User: The target is the dynein light chain roadblock from Trypanosoma, and the binder is a nanobody.

Target: MTSERVESVLELITYTKGVAGAVVCNRNGEPIRDSFQDLDRNRAVAYSNMAADLARDAALLFSADESLDAVRVRSLNNEIIIKCHEEFLLVVIQELTK

Starting nanobody: QVQLQESGGGLVQAGDSLRLSCTTSGSSFSTARIGWFRQAPGEEREFGASITSGSKTRYADSVKGRFTISRDNAKNTVYLQMNSLKAEDTAVYYCAARVRKSAYSLSAAAYWGQGTQVTVSS

This is the structural model for those sequences.
């Protein structure tokens, strides 16, 4: 997936019902691009750091020749989806409607 | 509740210009982030440009320098001025709105228009 295509997907996702935000980060947890508005930059950093840690740890559940595809974390009111693609992570934060 | 209606599409020749309009009805236009997306036949829908309620703009690299997004809050309308059109700009163009549910929530309501066809012949 090219850098331009990642940016397009990131923008498109934020026009989905329930999506609070999205961030693309590297495997070290450094944010590259996010959809948060100005006041929420610190959240992008926090989500990126946490996503990198979760992906690294979750990958240990599988053999070395099987790549982790995704991690999904659900709380009572929110869901965080971490999609893994080579050196990048796409993190989507979604509010659950109930 | 927000309803979006695109207009201004049509058939033009390469090098021509077009201006698309996205008119909203209902409340919340002044607080909405409006985006233009496009979808060519057989392709995924892709980002073109967006403008925040504070008039901060973003553009995809493929249109940067050729397209300009602007908003007129008095008319509840967002414009996409498309200059130096190329055949690869041929697509259905959609406007979309993202409206925050509250000042204390990052979650938003999302609304989409029906689309307007832009065809650029060479």
């Amino acid at each position: 997936m090219t850098s331009e295509r990642v940016e397009s997907v990131l923008e498109l996702i934020t026009y989905t019902k329930g999506v609070a935000g999205a961030v693309v980060c590297n495997r070290n947890g450094e944010p590259i691009r996010d959809s948060f508005q100005d006041l929420d930059r610190n959240r992008a950093v926090a989500y990126s750091n946490m996503a990198a840690d979760l992906a690294r740890d979750a990958a240990l559940l599988f053999s070395a020749d099987e790549s982790l595809d995704a991690v999904r974390v659900r709380s009572l009111n929110n869901e965080i989806i971490i999609k893994c693609h080579e050196e990048f992570l796409l993190v989507v934060i979604q509010e659950l409607t109930k | 509740q927000v309803q979006l209606q695109e207009s201004g599409g049509g058939l033009v020749q390469a090098g021509d210009s077009l201006r698309l309009s996205c008119t909203t009805s209902g409340s919340s236009f002044s607080t909405a982030r409006i985006g233009w997306f496009r979808q060519a036949p057989g392709e995924e829908r892709e980002f073109g440009a967006s403008i925040t309620s504070g008039s901060k703009t973003r553009y995809a690299d493929s249109v940067k320098g050729r397209f300009t997004i602007s908003r007129d809050n008095a008319k509840n309308t967002v414009y996409l001025q498309m200059n130096s059109l190329k055949a690869e700009d041929t697509a259905v163009y959609y406007c979309a709105a993202r409206v925050r549910k509250s000042a204390y929530s990052l979650s938003a309501a999302a609304y989409w228009g029906q689309g307007t066809q832009v065809t650029v012949s060479s």

How does this design sit on the target?

Model: The structures and binding effects here are computed estimates that only experiments could confirm. Numbering is sequential along each chain, with no antibody scheme.

The nanobody covers a target helix and nearby loops. Its framework residues Phe37, Phe47 and Trp112 lie along the helix, and target Tyr15 is surrounded by binder Arg33, Phe37, Ala96, Arg98, Ala110 and Trp112. In CDR2, Lys56 and Arg58 form salt bridges with target Asp38 and Glu11, respectively, while CDR3 reaches target Ala20, Arg43 and Glu95.

User: What does Gly54→Ser/Arg58→Tyr/Arg98→His do to the binder?

Model: The modelled interaction gets much stronger. In CDR2, Ser54 adds a hydrogen bond to target Asp38, while Tyr58 trades the Glu11 salt bridge for packing on target Arg33. In CDR3, His98 keeps arginine's packing on target Thr14 and Tyr15 and its bond to the Val19 backbone, and adds hydrogen bonds to Gln37. Binder Lys56 loses its salt bridge. No single substitution can be credited, but together they make the best design so far.

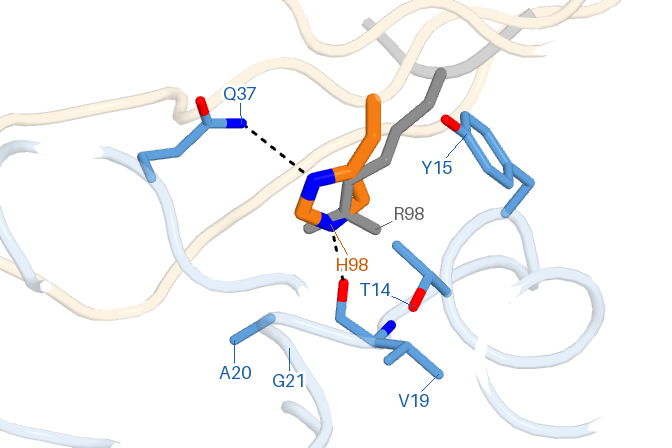
Arg98→His near target Thr14, Tyr15, Val19, Ala20 and Gln37, with the old side chain gray, the new one orange and target residues blue. Here and below, any dashes link polar atoms that lie close in one sampled model; a bond that most other predictions lack is treated as absent in the text.

User: And Ala109→Thr, in CDR3?

Model: It is predicted to be beneficial and is carried forward. Alanine has no steady contact, and threonine only grazes target Lys17, so the contacts leave the gain largely unexplained.

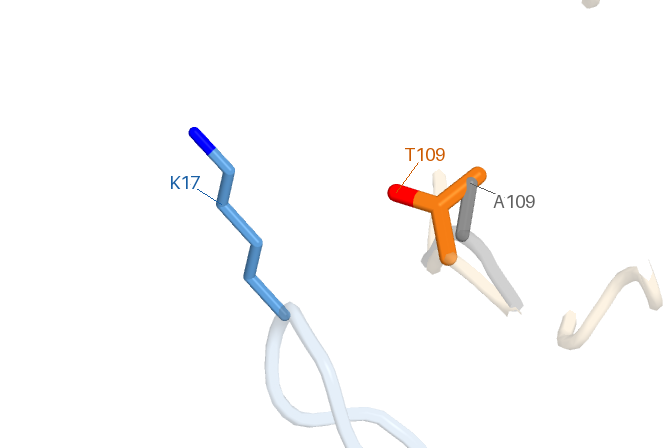
Ala109→Thr beside target Lys17.

User: What about Leu106→Phe in the same loop?

Model: It is predicted to be neutral, so leucine stays. Both side chains rest on target Ala20, and the ring exchanges contact with Arg43 for Ile93, apparently an even trade.

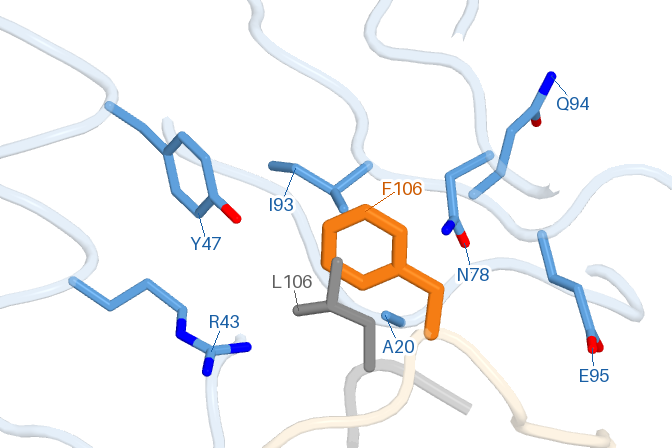
Leu106→Phe among target residues including Ala20, Arg43 and Ile93.

User: How does Ser54→Pro fare?

Model: It comes out behind in the prediction. Serine only brushes target Asp38 in this model, whereas proline packs against it, and binder Ser53 gains backbone hydrogen bonds. Binder Arg100 loses contact with target Gln37. Proline's rigid ring may constrain CDR2, though the contacts do not settle the cause.

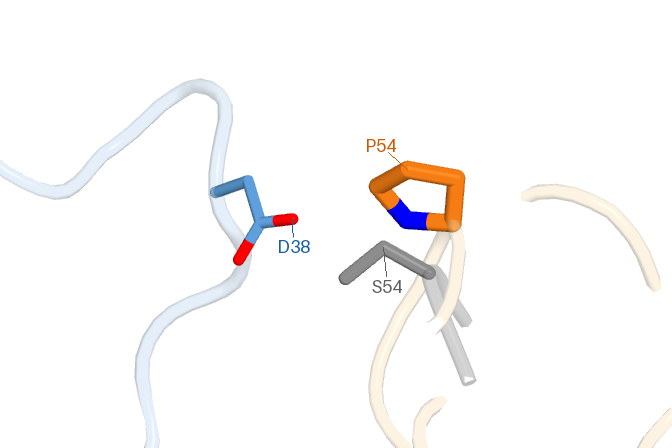
Ser54→Pro beside target Asp38.

User: What happens with Gly35→Arg, in CDR1?

Model: It is predicted to be strongly deleterious, with no reliable binding arrangement. The glycine backbone hydrogen-bonds to target Tyr15, and so close an approach probably leaves no room for a long side chain.

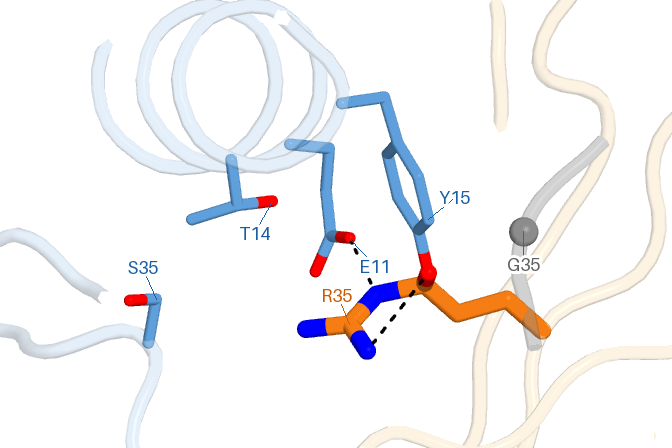
Gly35→Arg near target Glu11, Thr14, Tyr15 and Ser35.

User: And a round with Arg33→Asn/Ser53→Tyr/Ala96→Tyr?

Model: It falls far behind in the prediction, and its placement is uncertain. Beforehand, binder Arg33 in CDR1 pairs with target Glu11 and hydrogen-bonds to Tyr15, Ala96 in CDR3 packs on Tyr15, and Ser53 in CDR2 skims Gln37 and Asp38. Lost charge or added bulk could be responsible, and this round cannot separate them.

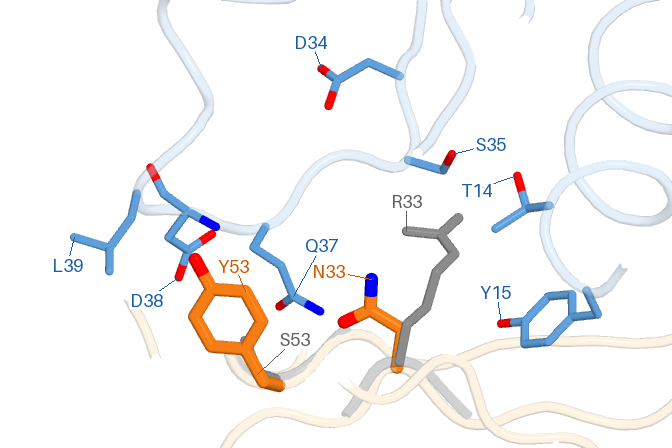
Arg33→Asn/Ser53→Tyr laid onto the earlier design's pose, near target Tyr15, Ser35, Gln37 and Asp38.

User: What does Ser50→Arg do in CDR2?

Model: The modelled interaction gets much weaker. Serine hydrogen-bonds to target Glu11, while arginine forms salt bridges with Glu7 and Glu11. That looks attractive, but binder Tyr58 moves from target Arg33 to Glu7, and binder Arg100 leaves Gln37. The bulk may disturb the fit more than the charge pairing repays.

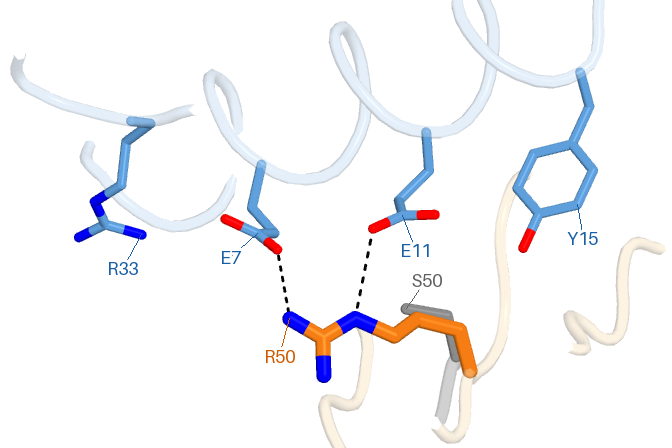
Ser50→Arg near target Glu7, Glu11, Tyr15 and Arg33.

User: How about Ala108→His, in CDR3?

Model: It comes out ahead in the prediction and joins the best design so far. Alanine only lightly contacts target Gly18, Val19 and Ala20. Histidine packs on Val19 and Ala20, and its backbone hydrogen-bonds to that of Gly18. The ring plausibly fills spare space, outweighing binder Arg100's lost contact with target Gln37.

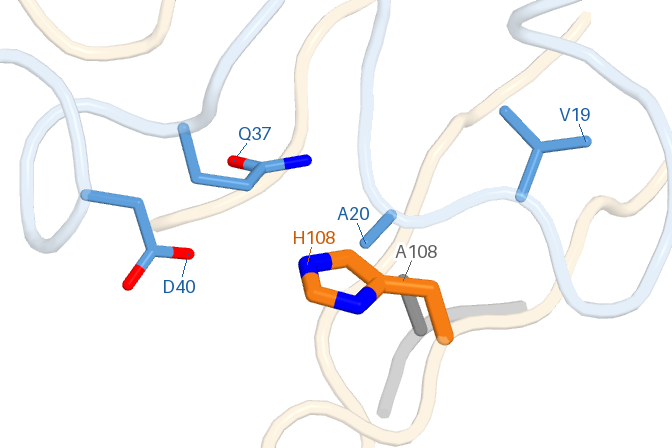
Ala108→His near target Val19, Ala20, Gln37 and Asp40.

User: What about Arg33→Thr in the binder?

Model: This is predicted to be strongly deleterious, leaving no dependable pose. Arginine sits near the like-charged target Arg33, but it also pairs with Glu11, hydrogen-bonds to Tyr15 and packs on Tyr15 and Ser35. Short, uncharged threonine presumably cannot span that network.

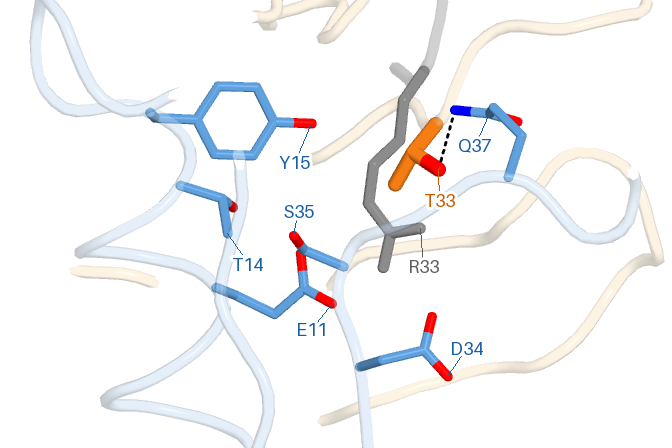
Arg33→Thr near target Glu11, Thr14, Tyr15 and Ser35.

User: And Leu106→Tyr?

Model: The modelled interaction becomes far weaker. Leucine packs against target Arg43, while tyrosine hardly reaches Ala20. Contacts with target Gln37 rearrange, and binder Ser53 loses its bond to Asp38. Since phenylalanine was tolerated, albeit before His108 arrived, the hydroxyl may be the difficulty.

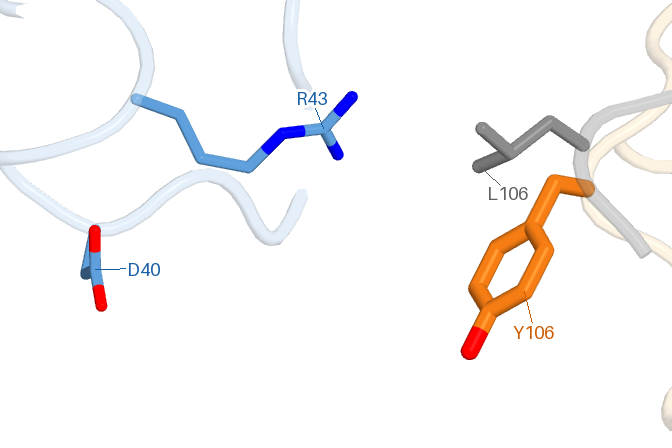
Leu106→Tyr near target Asp40 and Arg43.

User: What comes of Ser50→Lys/Leu106→Tyr/Ala110→Leu?

Model: It comes out far behind in the prediction, without a trustworthy pose. It replaces the serine bonded to target Glu11, the leucine on Arg43 and the CDR3 alanine tucked against Tyr15 and Thr16. Tyr106 is already unfavorable alone, so the other two substitutions cannot be judged.

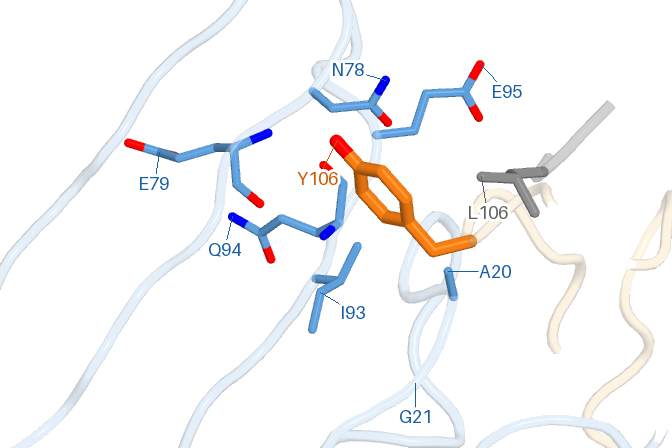
Leu106→Tyr laid onto the earlier design's pose, near target Ala20, Asn78, Ile93 and Glu95.

User: How does Arg100→Asp fare, in CDR3?

Model: It is predicted to be highly deleterious, and no convincing complex emerges. Arginine packs on target Leu39 and forms a salt bridge with Asp40. Reversing the charge probably turns attraction into repulsion at this acidic loop.

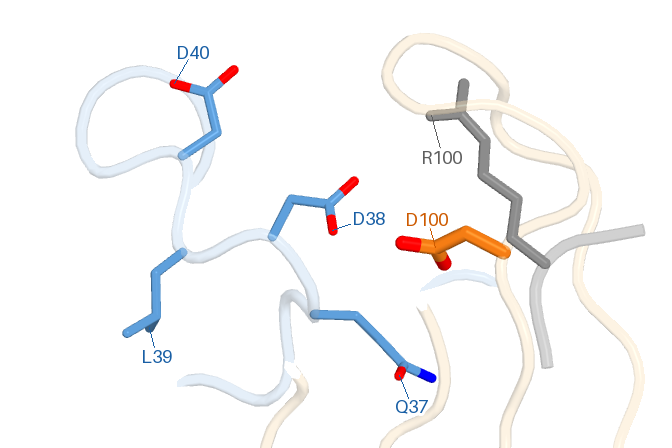
Arg100→Asp beside target Gln37, Asp38, Leu39 and Asp40.

User: What about Arg33→Ile in the binder?

Model: It lands far behind in the prediction, with its position on the target unresolved. Isoleucine offers hydrophobic surface but cannot reproduce arginine's salt bridge to target Glu11 or its hydrogen bond to Tyr15. As with threonine, reach and charge seem to be missing.

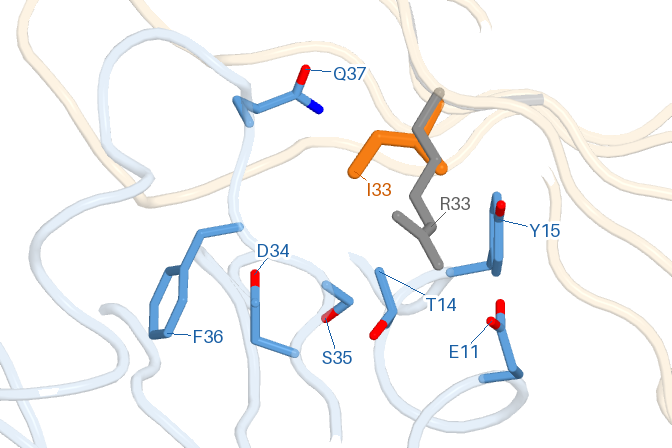
Arg33→Ile laid onto the earlier design's pose, near target Glu11, Tyr15 and Ser35.

User: And Ser54→Thr?

Model: The modelled interaction weakens sharply. In the best design so far, serine hydrogen-bonds to target Asp38 through both backbone and side chain, whereas threonine merely packs there. Binder Ser53 also loses its bond to Asp38, and His108 its bond to Gly18, although Lys101 gains a salt bridge with target Glu95. The extra methyl may spoil the loop's hydrogen-bonding geometry.

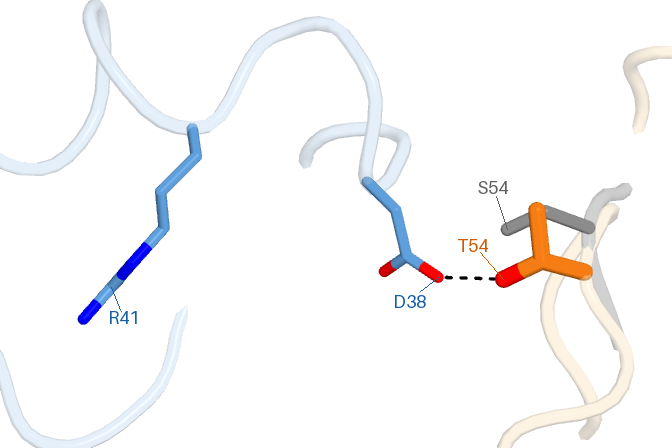
Ser54→Thr near target Asp38 and Arg41.

User: What does Tyr58→Phe do?

Model: It is predicted to be strongly deleterious. Either ring packs on target Arg33, but with phenylalanine, binder Arg33 loses its hydrogen bond to target Tyr15 and binder Arg100 approaches the like-charged target Arg43. The hydroxyl may help organize this polar patch, though no direct bond from it explains the loss.

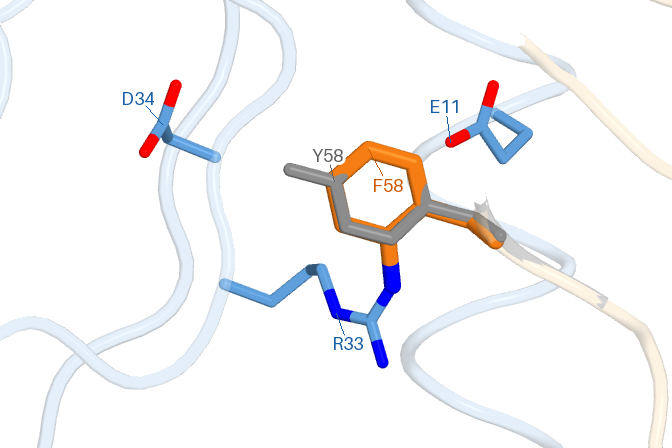
Tyr58→Phe near target Glu11, Arg33 and Asp34.

User: What about Ser54→Gly/His98→Arg/His108→Ala?

Model: The modelled interaction gets much weaker with these starting residues restored. Gly54 keeps only the backbone bond to target Asp38. Arg98 bonds to the target backbone at Thr14, Val19 and Ala20 but lacks histidine's side-chain bond to Gln37. Ala108 loses the Gly18 bond and most of the packing. This supports the replaced residues as a group, without apportioning the effect.

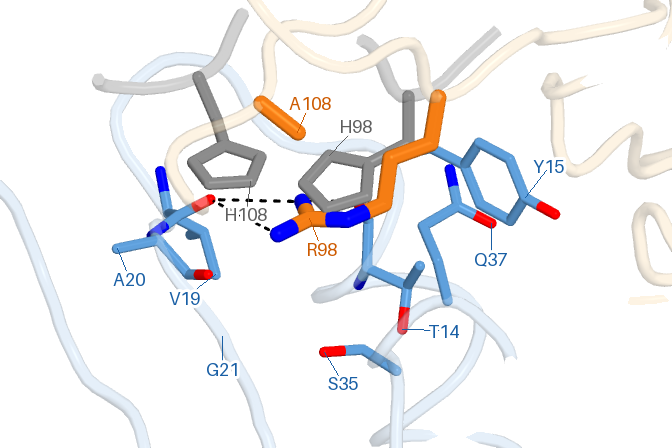
His98→Arg/His108→Ala near target Thr14, Tyr15, Val19, Ala20 and Gln37.

User: And Ser53→Tyr on its own?

Model: It comes out behind in the prediction. Tyrosine retains the hydrogen bond to target Asp38 and adds packing there, but binder His98 loses its side-chain bond to Gln37 and Leu106 leaves Arg43. The larger ring may shift the nanobody at CDR3's expense.

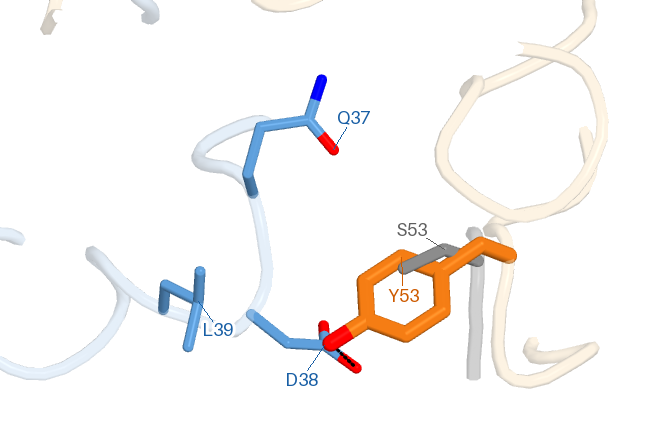
Ser53→Tyr beside target Gln37, Asp38 and Leu39.

User: Which design is best overall?

Model: The one carrying Gly54→Ser/Arg58→Tyr/Arg98→His/Ala108→His/Ala109→Thr. It comes out far ahead of the start in the prediction, with moderate confidence in its interface.

Final nanobody: QVQLQESGGGLVQAGDSLRLSCTTSGSSFSTARIGWFRQAPGEEREFGASITSSSKTYYADSVKGRFTISRDNAKNTVYLQMNSLKAEDTAVYYCAAHVRKSAYSLSHTAYWGQGTQVTVSS

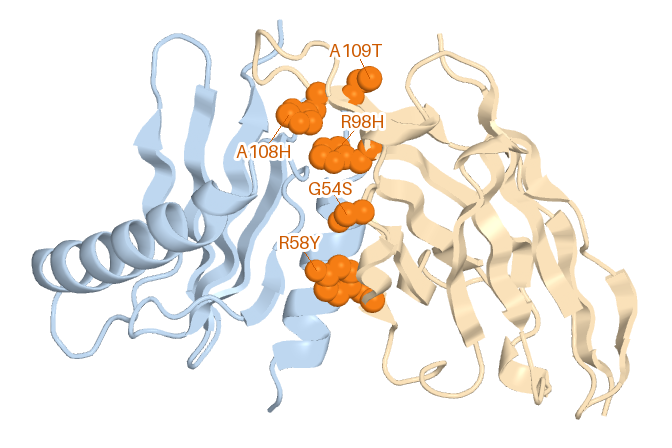
The final complex, with the target pale blue, the binder pale orange and side chains that differ from the start as orange spheres.

User: What does this target want from a binder?

Model: The predictions favor a close fit around target Tyr15, with binder Gly35 leaving room and Phe37, Ala96, Ala110 and Trp112 supplying packing. They favor arginine at binder 33 for target Glu11 and Tyr15, and at 100 for Asp40. In CDR2, they prefer small hydrogen-bonding serines at 50, facing Glu11, and at 53 and 54, facing Asp38, with tyrosine at 58 against target Arg33. In CDR3, they favor histidine at 108 against target Val19 and Ala20, threonine at 109, and leucine or possibly phenylalanine at 106. His98, bridging target Val19 and Gln37, is supported only in combination.

They disfavor bulk at binder 35, 50 and 53, proline or threonine at 54, shorter uncharged residues at 33, negative charge at 100, and either removing the hydroxyl at 58 or introducing tyrosine at 106.